# Designing a minibinder against an HNH endonuclease

This site on an HNH endonuclease poses a mixed chemical problem. Greasy side chains lie among acidic residues and loops whose backbone offers hydrogen bonds. A binder must cover the former without stranding the polar groups away from water.

Target sequence: MKQCKTCLDVKPLSEFYTNGKQPSGKQKFKPSCMICEENDRRSFVEEKRRILSEMFGDSCSVCGYDRCSAALEFHHVDPSVKEIKPSSLINNFSSIERMLAEVDKCILVCANCHREIHACVV

Starting binder, 87 residues: PSEFERLLDEKMEEVYEEIIKRLVASGGKADRNELNHELFQKSQEHFKKLSAKSSGDKKEENYIFLRLYKKYFKKFFEIVLEIKEAN

Here is the predicted structure of the unmutated complex.
Amino acid sequence: MKQCKTCLDVKPLSEFYTNGKQPSGKQKFKPSCMICEENDRRSFVEEKRRILSEMFGDSCSVCGYDRCSAALEFHHVDPSVKEIKPSSLINNFSSIERMLAEVDKCILVCANCHREIHACVV
Amino acid sequence: PSEFERLLDEKMEEVYEEIIKRLVASGGKADRNELNHELFQKSQEHFKKLSAKSSGDKKEENYIFLRLYKKYFKKFFEIVLEIKEAN
């Protein structure tokens, strides 16, 4: 049993993610339970999404599509300077600074326009 | 930069300046998504005209257009932030 640092509930170790090992070789567990970790991740992701919405708006740069934000993607205008997919930096605990450095190389487009850019002249 | 890029940048700057005048005149109340889409659309019209007359590589010309659009989009966003901070 372990007390969650966030919600203060006492829970089985099965409700905590592992966090490496102590010098003794004993398994370490994260201080907050899985539910609280997921809630913290969701809140951080929501903040990232708010920042991206402020920077890029909420519609495709090419066609104005705005019906579903899940259909909007980031296109690297110069593929030679792409380090990572922006989606790999958004839906997790990756830092905002790293996310901003990568999306600074991008424009916001819908999936159809993104496919058209890759397949033919815009 | 190539003659194509220089001419395109000149036309896109004109589009950008007109859009910024409207944003500023509205006190930042104009719909930024609509203005950004107009920035892209009107810039693309100039791009298509110049590209149709050019004998250059069309993939390189498209890259030039998107890079220039990103440049003016960043400038547009900076003005949006300046208006928001002043208010």

All structures and changes in binding here are computed, and none has been measured. Each step mutates the running best, initially the starting binder. Residues belong to the binder unless assigned to the target.

## 1. F47→Y

F47, on helix 2, grazes target V122. Assume F47→Y is introduced. Is binding predicted to drop?

Prediction: No, it stays about level. Tyrosine makes no lasting contact, and the original touch was probably too light to matter. The starting design stays.

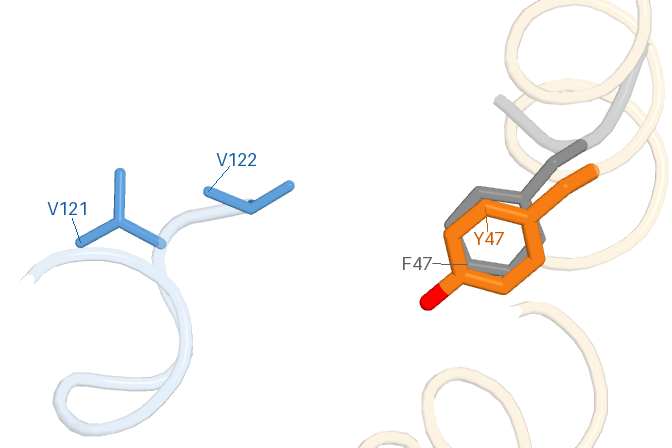
F47→Y near target V121 and V122, with the old side chain gray, the new one orange and target residues blue. Dashes in these pictures mark polar contacts in a single prediction; the text goes by what most predictions agree on, which may be fewer bonds.

## 2. N33→R + K70→V

N33, on helix 2, hydrogen-bonds to the backbone of target D58. K70, on helix 3, lies against target V77, C106 and I107 and bonds to the C106 backbone. Which binds more tightly in the model, this variant or the running best?

Prediction: The running best, by far. The variant finds no reliable pose. Valine cannot replace lysine's hydrogen bond and arginine may crowd the loop, so either could be responsible.

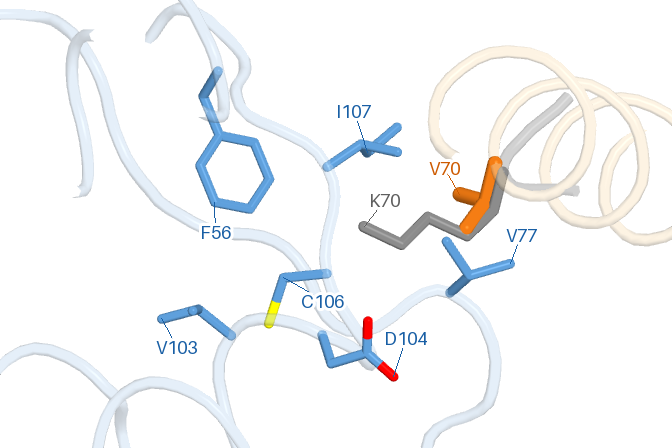
K70→V among target V77, C106 and I107.

## 3. N36→Q

N36, on helix 2, only brushes target S61. Does N36→Q help or harm predicted binding?

Prediction: Neither, really. The longer amide reaches the backbone of target F56, but Y69 loses its hydrogen bond to target S61. Gain and loss may cancel, and the mutation is not kept.

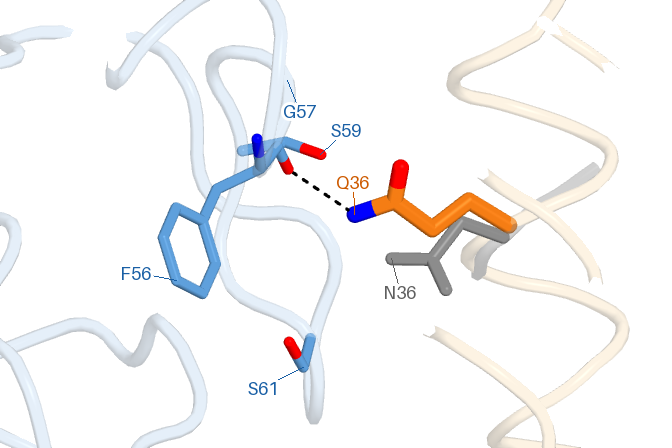
N36→Q near target F56 and S61.

## 4. F73→I

F73, on helix 3, rests against target M55 and F56. Could you say whether F73→I improves computed affinity?

Prediction: No, it drops sharply, and the binder's placement becomes uncertain. Isoleucine is still greasy, but it branches close to the backbone, a shape that may fit poorly here.

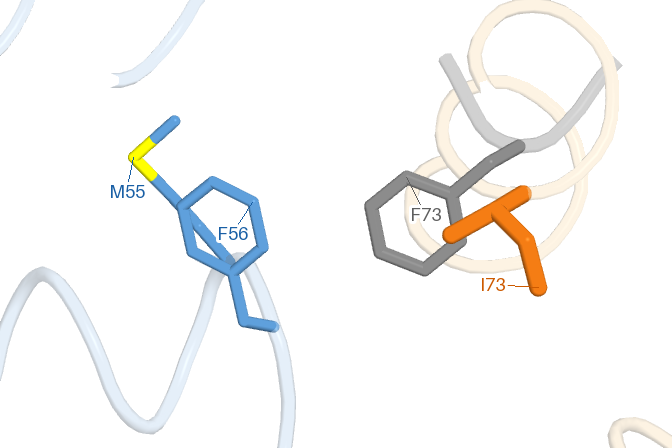
F73→I beside target M55 and F56.

## 5. L66→K

L66, on helix 3, packs against target V77. Does L66→K compromise modelled binding relative to the running best?

Prediction: Yes, severely, with no dependable complex. The likely cost is putting a charge against a hydrophobic patch, where it would have to shed water.

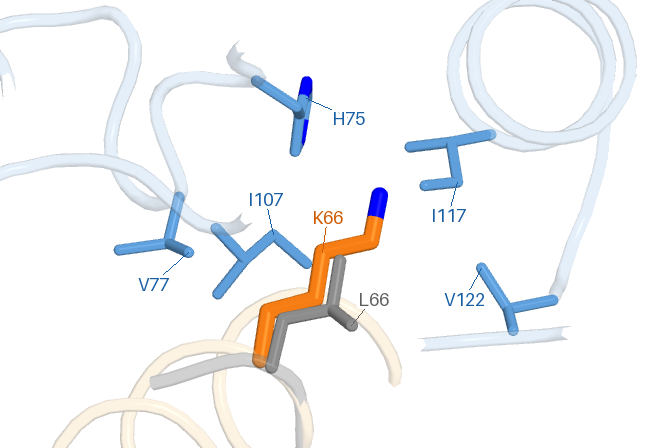
L66→K laid onto the earlier design's pose, near target V77 and I107.

## 6. Y69→N + K70→E

Y69, on helix 3, covers target S61 and I107 and hydrogen-bonds to that serine. K70 holds the backbone of target C106. Briefly: this pair and predicted binding?

Prediction: Greatly impaired, with no convincing pose. Asparagine gives up the ring's broad surface, while glutamate cannot donate to a backbone carbonyl and brings negative charge near target D104. Their separate costs are unknown.

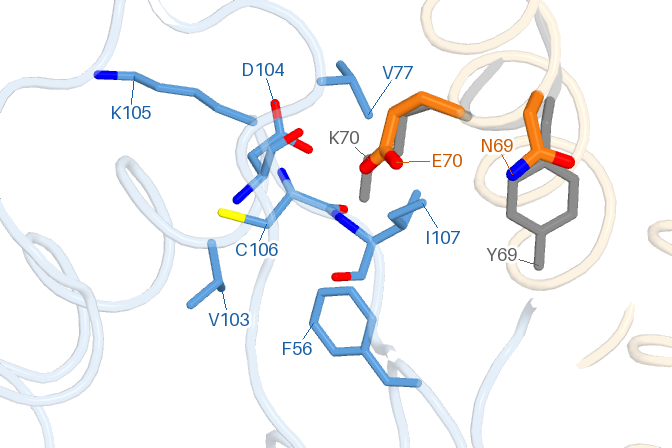
Y69→N + K70→E laid onto the earlier design's pose, near target D104, C106 and I107.

## 7. L66→F + K74→Q

L66 meets target V77, and K74, further along helix 3, forms a salt bridge with target D104. Assume both are replaced. Is binding expected to drop?

Prediction: Yes, steeply, and the pose is unresolved. The ring may be too bulky for leucine's place, or losing the charge pair may be decisive. The starting design remains the running best.

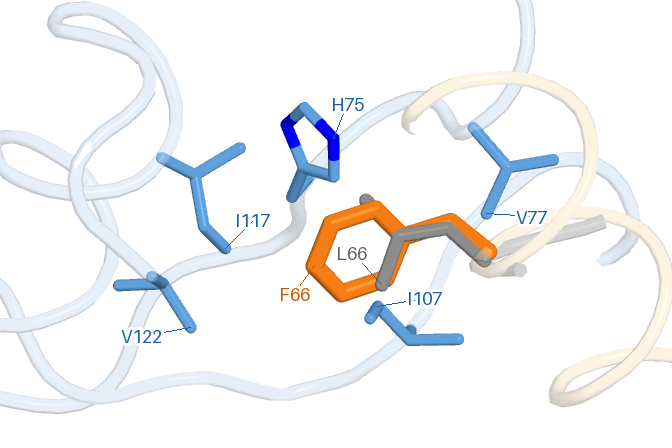
L66→F near target V77, I107 and I117.

## 8. K48→R + K70→Q

K48, on helix 2, has no stable target contact. K70 packs beside target V77 and I107 and bonds to the target's C106 backbone. Which is modelled to bind more tightly, this variant or the running best?

Prediction: The variant, so both mutations carry forward. Q70 keeps the V77 and I107 packing and bonds to the backbone of target D104 as well as C106. R48 just reaches target V122, and H37 gains a bond to the target's V62 backbone. Glutamine plausibly suits position 70 because it has reach and can donate hydrogen bonds, a combination valine and glutamate lack. Still, the credit belongs to the pair.

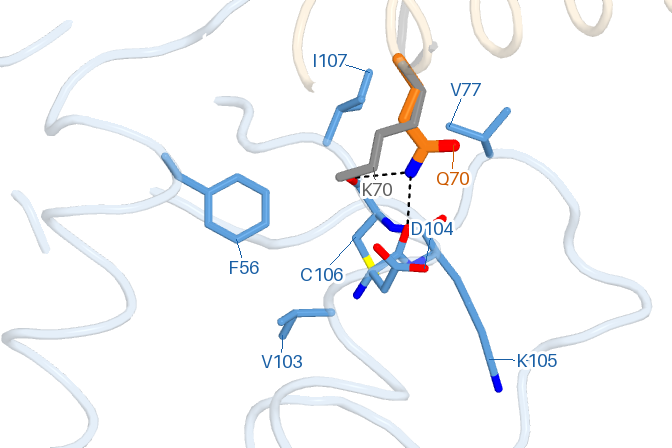
K70→Q beside target V77, D104, C106 and I107.

## 9. F40→W

F40, on helix 2, sits against target S61 and V62. Does F40→W help or harm predicted binding?

Prediction: It helps, and W40 joins the running best. The larger ring also reaches target V122, the last residue of that chain. F47 now packs on this valine too, while R48 bonds to its backbone and N62 to that of target C120. Tryptophan may help settle the target's tail against the binder.

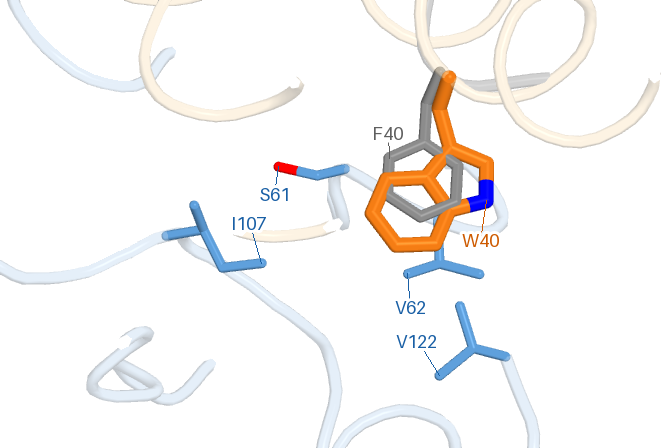
F40→W among target S61, V62 and V122.

## 10. H37→S + Y69→F

H37, on helix 2, leans on target G64. Y69 packs on target S61 and I107, its hydroxyl bonding to the serine. Would you say this pair improves computed affinity?

Prediction: No, it falls a long way. S37 only skims the target's V62–G64 loop, and F69 keeps the packing without the hydrogen bond. N33 and N36 gain bonds, but R32 loses its hold on the backbone of target E54 and M55, and W40 leaves target S61. A looser fit along the loop may be the cause, though this step cannot separate the mutations.

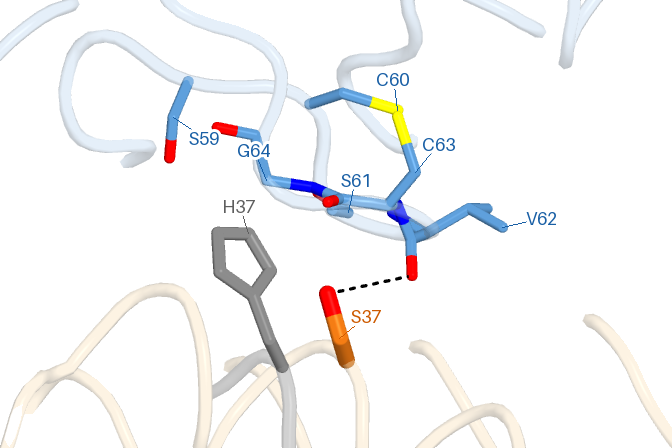
H37→S facing target V62, C63 and G64.

## 11. S51→Q + F73→Q

S51, on helix 2, makes no persistent target contact, while F73 packs on target F56. Does this pair compromise modelled binding relative to the running best?

Prediction: No, it is an improvement, and both are kept. Q51 stays clear of the target, and Q73 only lightly touches target M55, F56 and C106. R32 trades its bonds to the target's E54 and M55 backbone for bonds to target S53 and a salt bridge with target D58, which may explain the gain. Position 73 apparently needs no ring here. Glutamine lacks isoleucine's early branch, although the surrounding design has also changed since step 4.

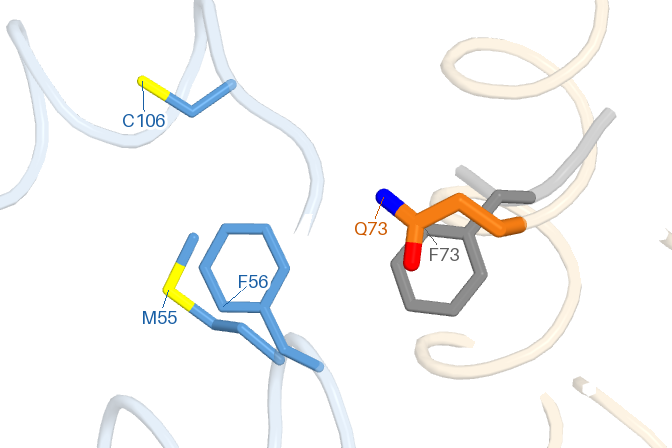
F73→Q near target M55, F56 and C106.

## 12. F65→M + Y69→E

F65, on helix 3, touches target V122, and Y69 spans target S61 and I107. Briefly: these two mutations and expected binding?

Prediction: Badly impaired, with no trustworthy pose. Glutamate puts a charge where a ring covered the target's isoleucine, a likely penalty, but flexible methionine could contribute too.

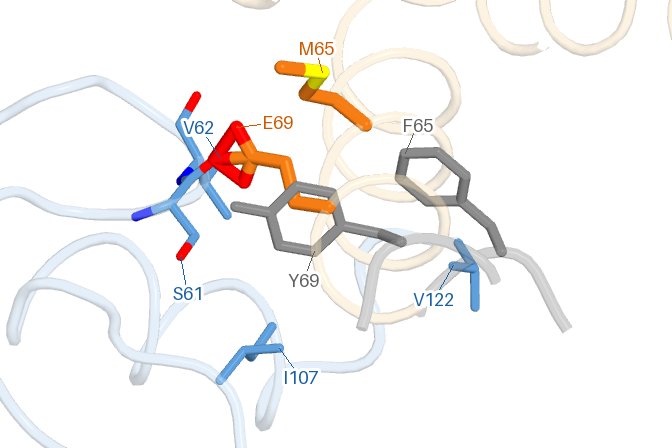
F65→M + Y69→E near target S61, I107 and V122.

## 13. Y69→K

Y69 supplies ring packing against target S61 and I107, plus a hydrogen bond. Assume Y69→K is introduced. Is binding predicted to drop?

Prediction: Yes, heavily, and no pose is well supported. This lone mutation shows that position 69 matters in the model. With the asparagine and glutamate variants, it suggests that a polar or charged chain cannot stand in for the ring.

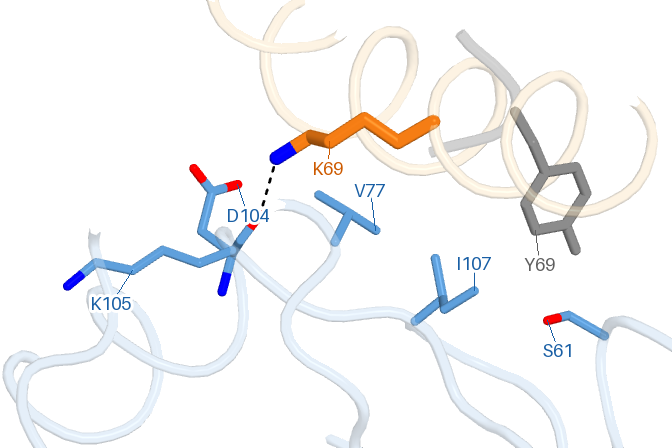
Y69→K near target S61 and I107.

## 14. W40→M + R48→K

W40 covers target S61, V62 and V122, and R48 bonds to the backbone of that V122. Which binds more tightly in the model, this variant or the running best?

Prediction: The running best, by a wide margin. M40 retains target S61 and V62, but neither new residue holds target V122, and H37 loses its backbone bonds. New contacts from N62 and L66 to the target's tail do not compensate. The ring may brace both loop and tail, though the arginine's share is not isolated.

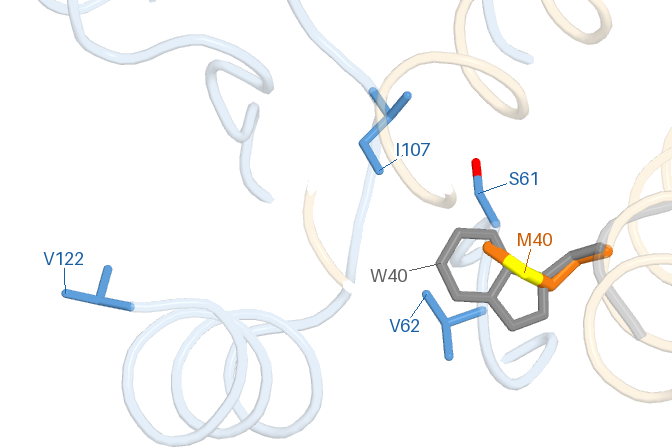
W40→M among target S61, V62 and V122.

## 15. W40→F + N62→Q

W40 bridges the target's S61–V62 loop and V122. N62, on helix 3, also touches target V122. Does this pair help or harm predicted binding?

Prediction: Neither, so the running best stands. F40 keeps the same packing partners. Q62 bonds to the backbone of target I117 and V122 and packs on target C120, while F47 and F65 lose touch with the tail. The new bonds may offset the smaller ring.

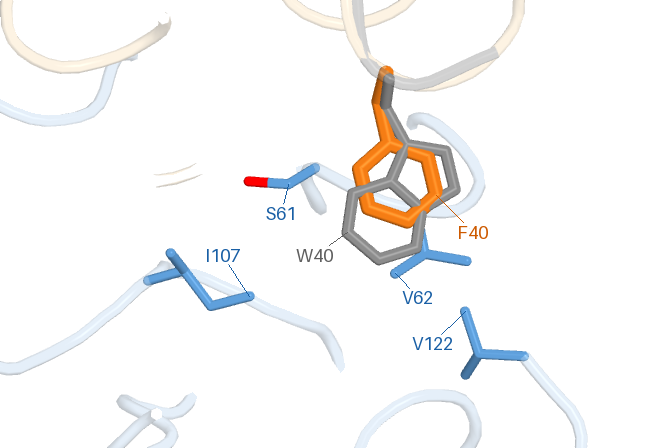
W40→F beside target S61, V62 and V122.

## 16. H37→S + N62→Q

H37 bonds to the backbone of target S61 and V62 and packs on target C63 and G64. N62 rests on target V122. Could you say whether this pair improves computed affinity?

Prediction: No, it drops. Q62 again bonds to the target's I117 and V122 backbone, but S37 scarcely reaches target G64, and F47 and R48 lose their tail contacts. Both variants carrying S37 fare worse, suggesting that serine is too short to hold this loop.

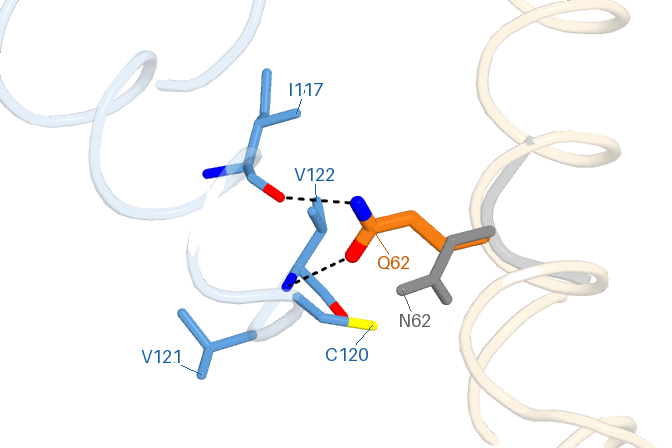
N62→Q near target I117, C120 and V122.

## 17. N62→Q + Y69→F

N62 contacts target V122, while Y69 packs on target S61 and I107 and bonds to the serine. Does this pair compromise modelled binding relative to the running best?

Prediction: No, it roughly matches it, and is not adopted. Q62 makes the same backbone bonds, though R48 loses its own. F69 preserves the packing, and Q73 picks up a hydrogen bond to target S61. The hydroxyl seems dispensable in this setting, which points to H37→S as the likelier liability in steps 10 and 16.

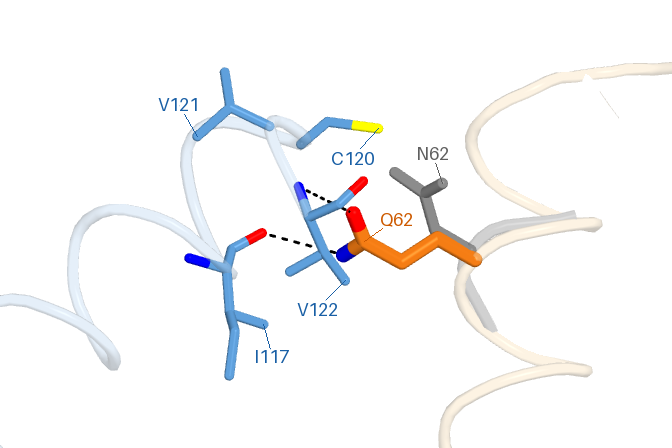
N62→Q beside target I117, C120, V121 and V122.

## What this target wants

The best design comes from step 11. It carries F40→W + K48→R + S51→Q + K70→Q + F73→Q and is predicted to bind far better than the start, with a confidently modelled interface.

Final binder: PSEFERLLDEKMEEVYEEIIKRLVASGGKADRNELNHELWQKSQEHFRKLQAKSSGDKKEENYIFLRLYQKYQKKFFEIVLEIKEAN

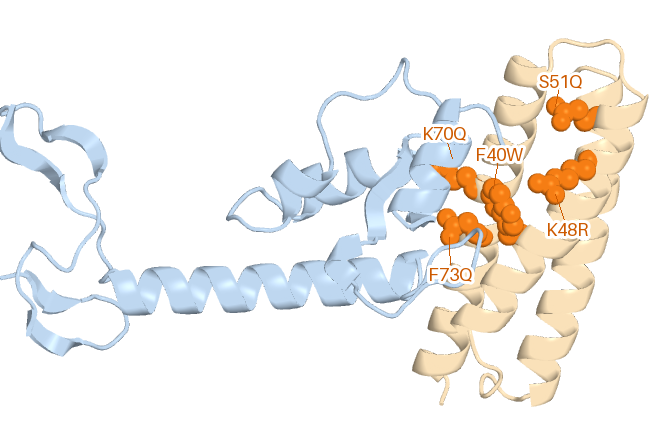
The final complex, with the target pale blue, the binder pale orange and side chains that differ from the start as orange spheres.

The predictions favor aromatic rings at binder positions 40 and 69, covering target S61, V62, I107 and V122. Tryptophan leads at 40, while 69 accepts tyrosine or, alongside Q62, phenylalanine. L66 supplies hydrophobic packing against target V77.

Around these, they favor polar side chains that reach the target's backbone: H37 at the S61–G64 loop and Q70 at D104–C106. R32 and K74 pair with target D58 and D104, although neither was changed alone.

They argue against lysine at 66 or 69 and isoleucine at 73. Serine at 37, methionine at 40, asparagine or glutamate at 69, and valine or glutamate at 70 also look unfavorable, though each was seen only in combination.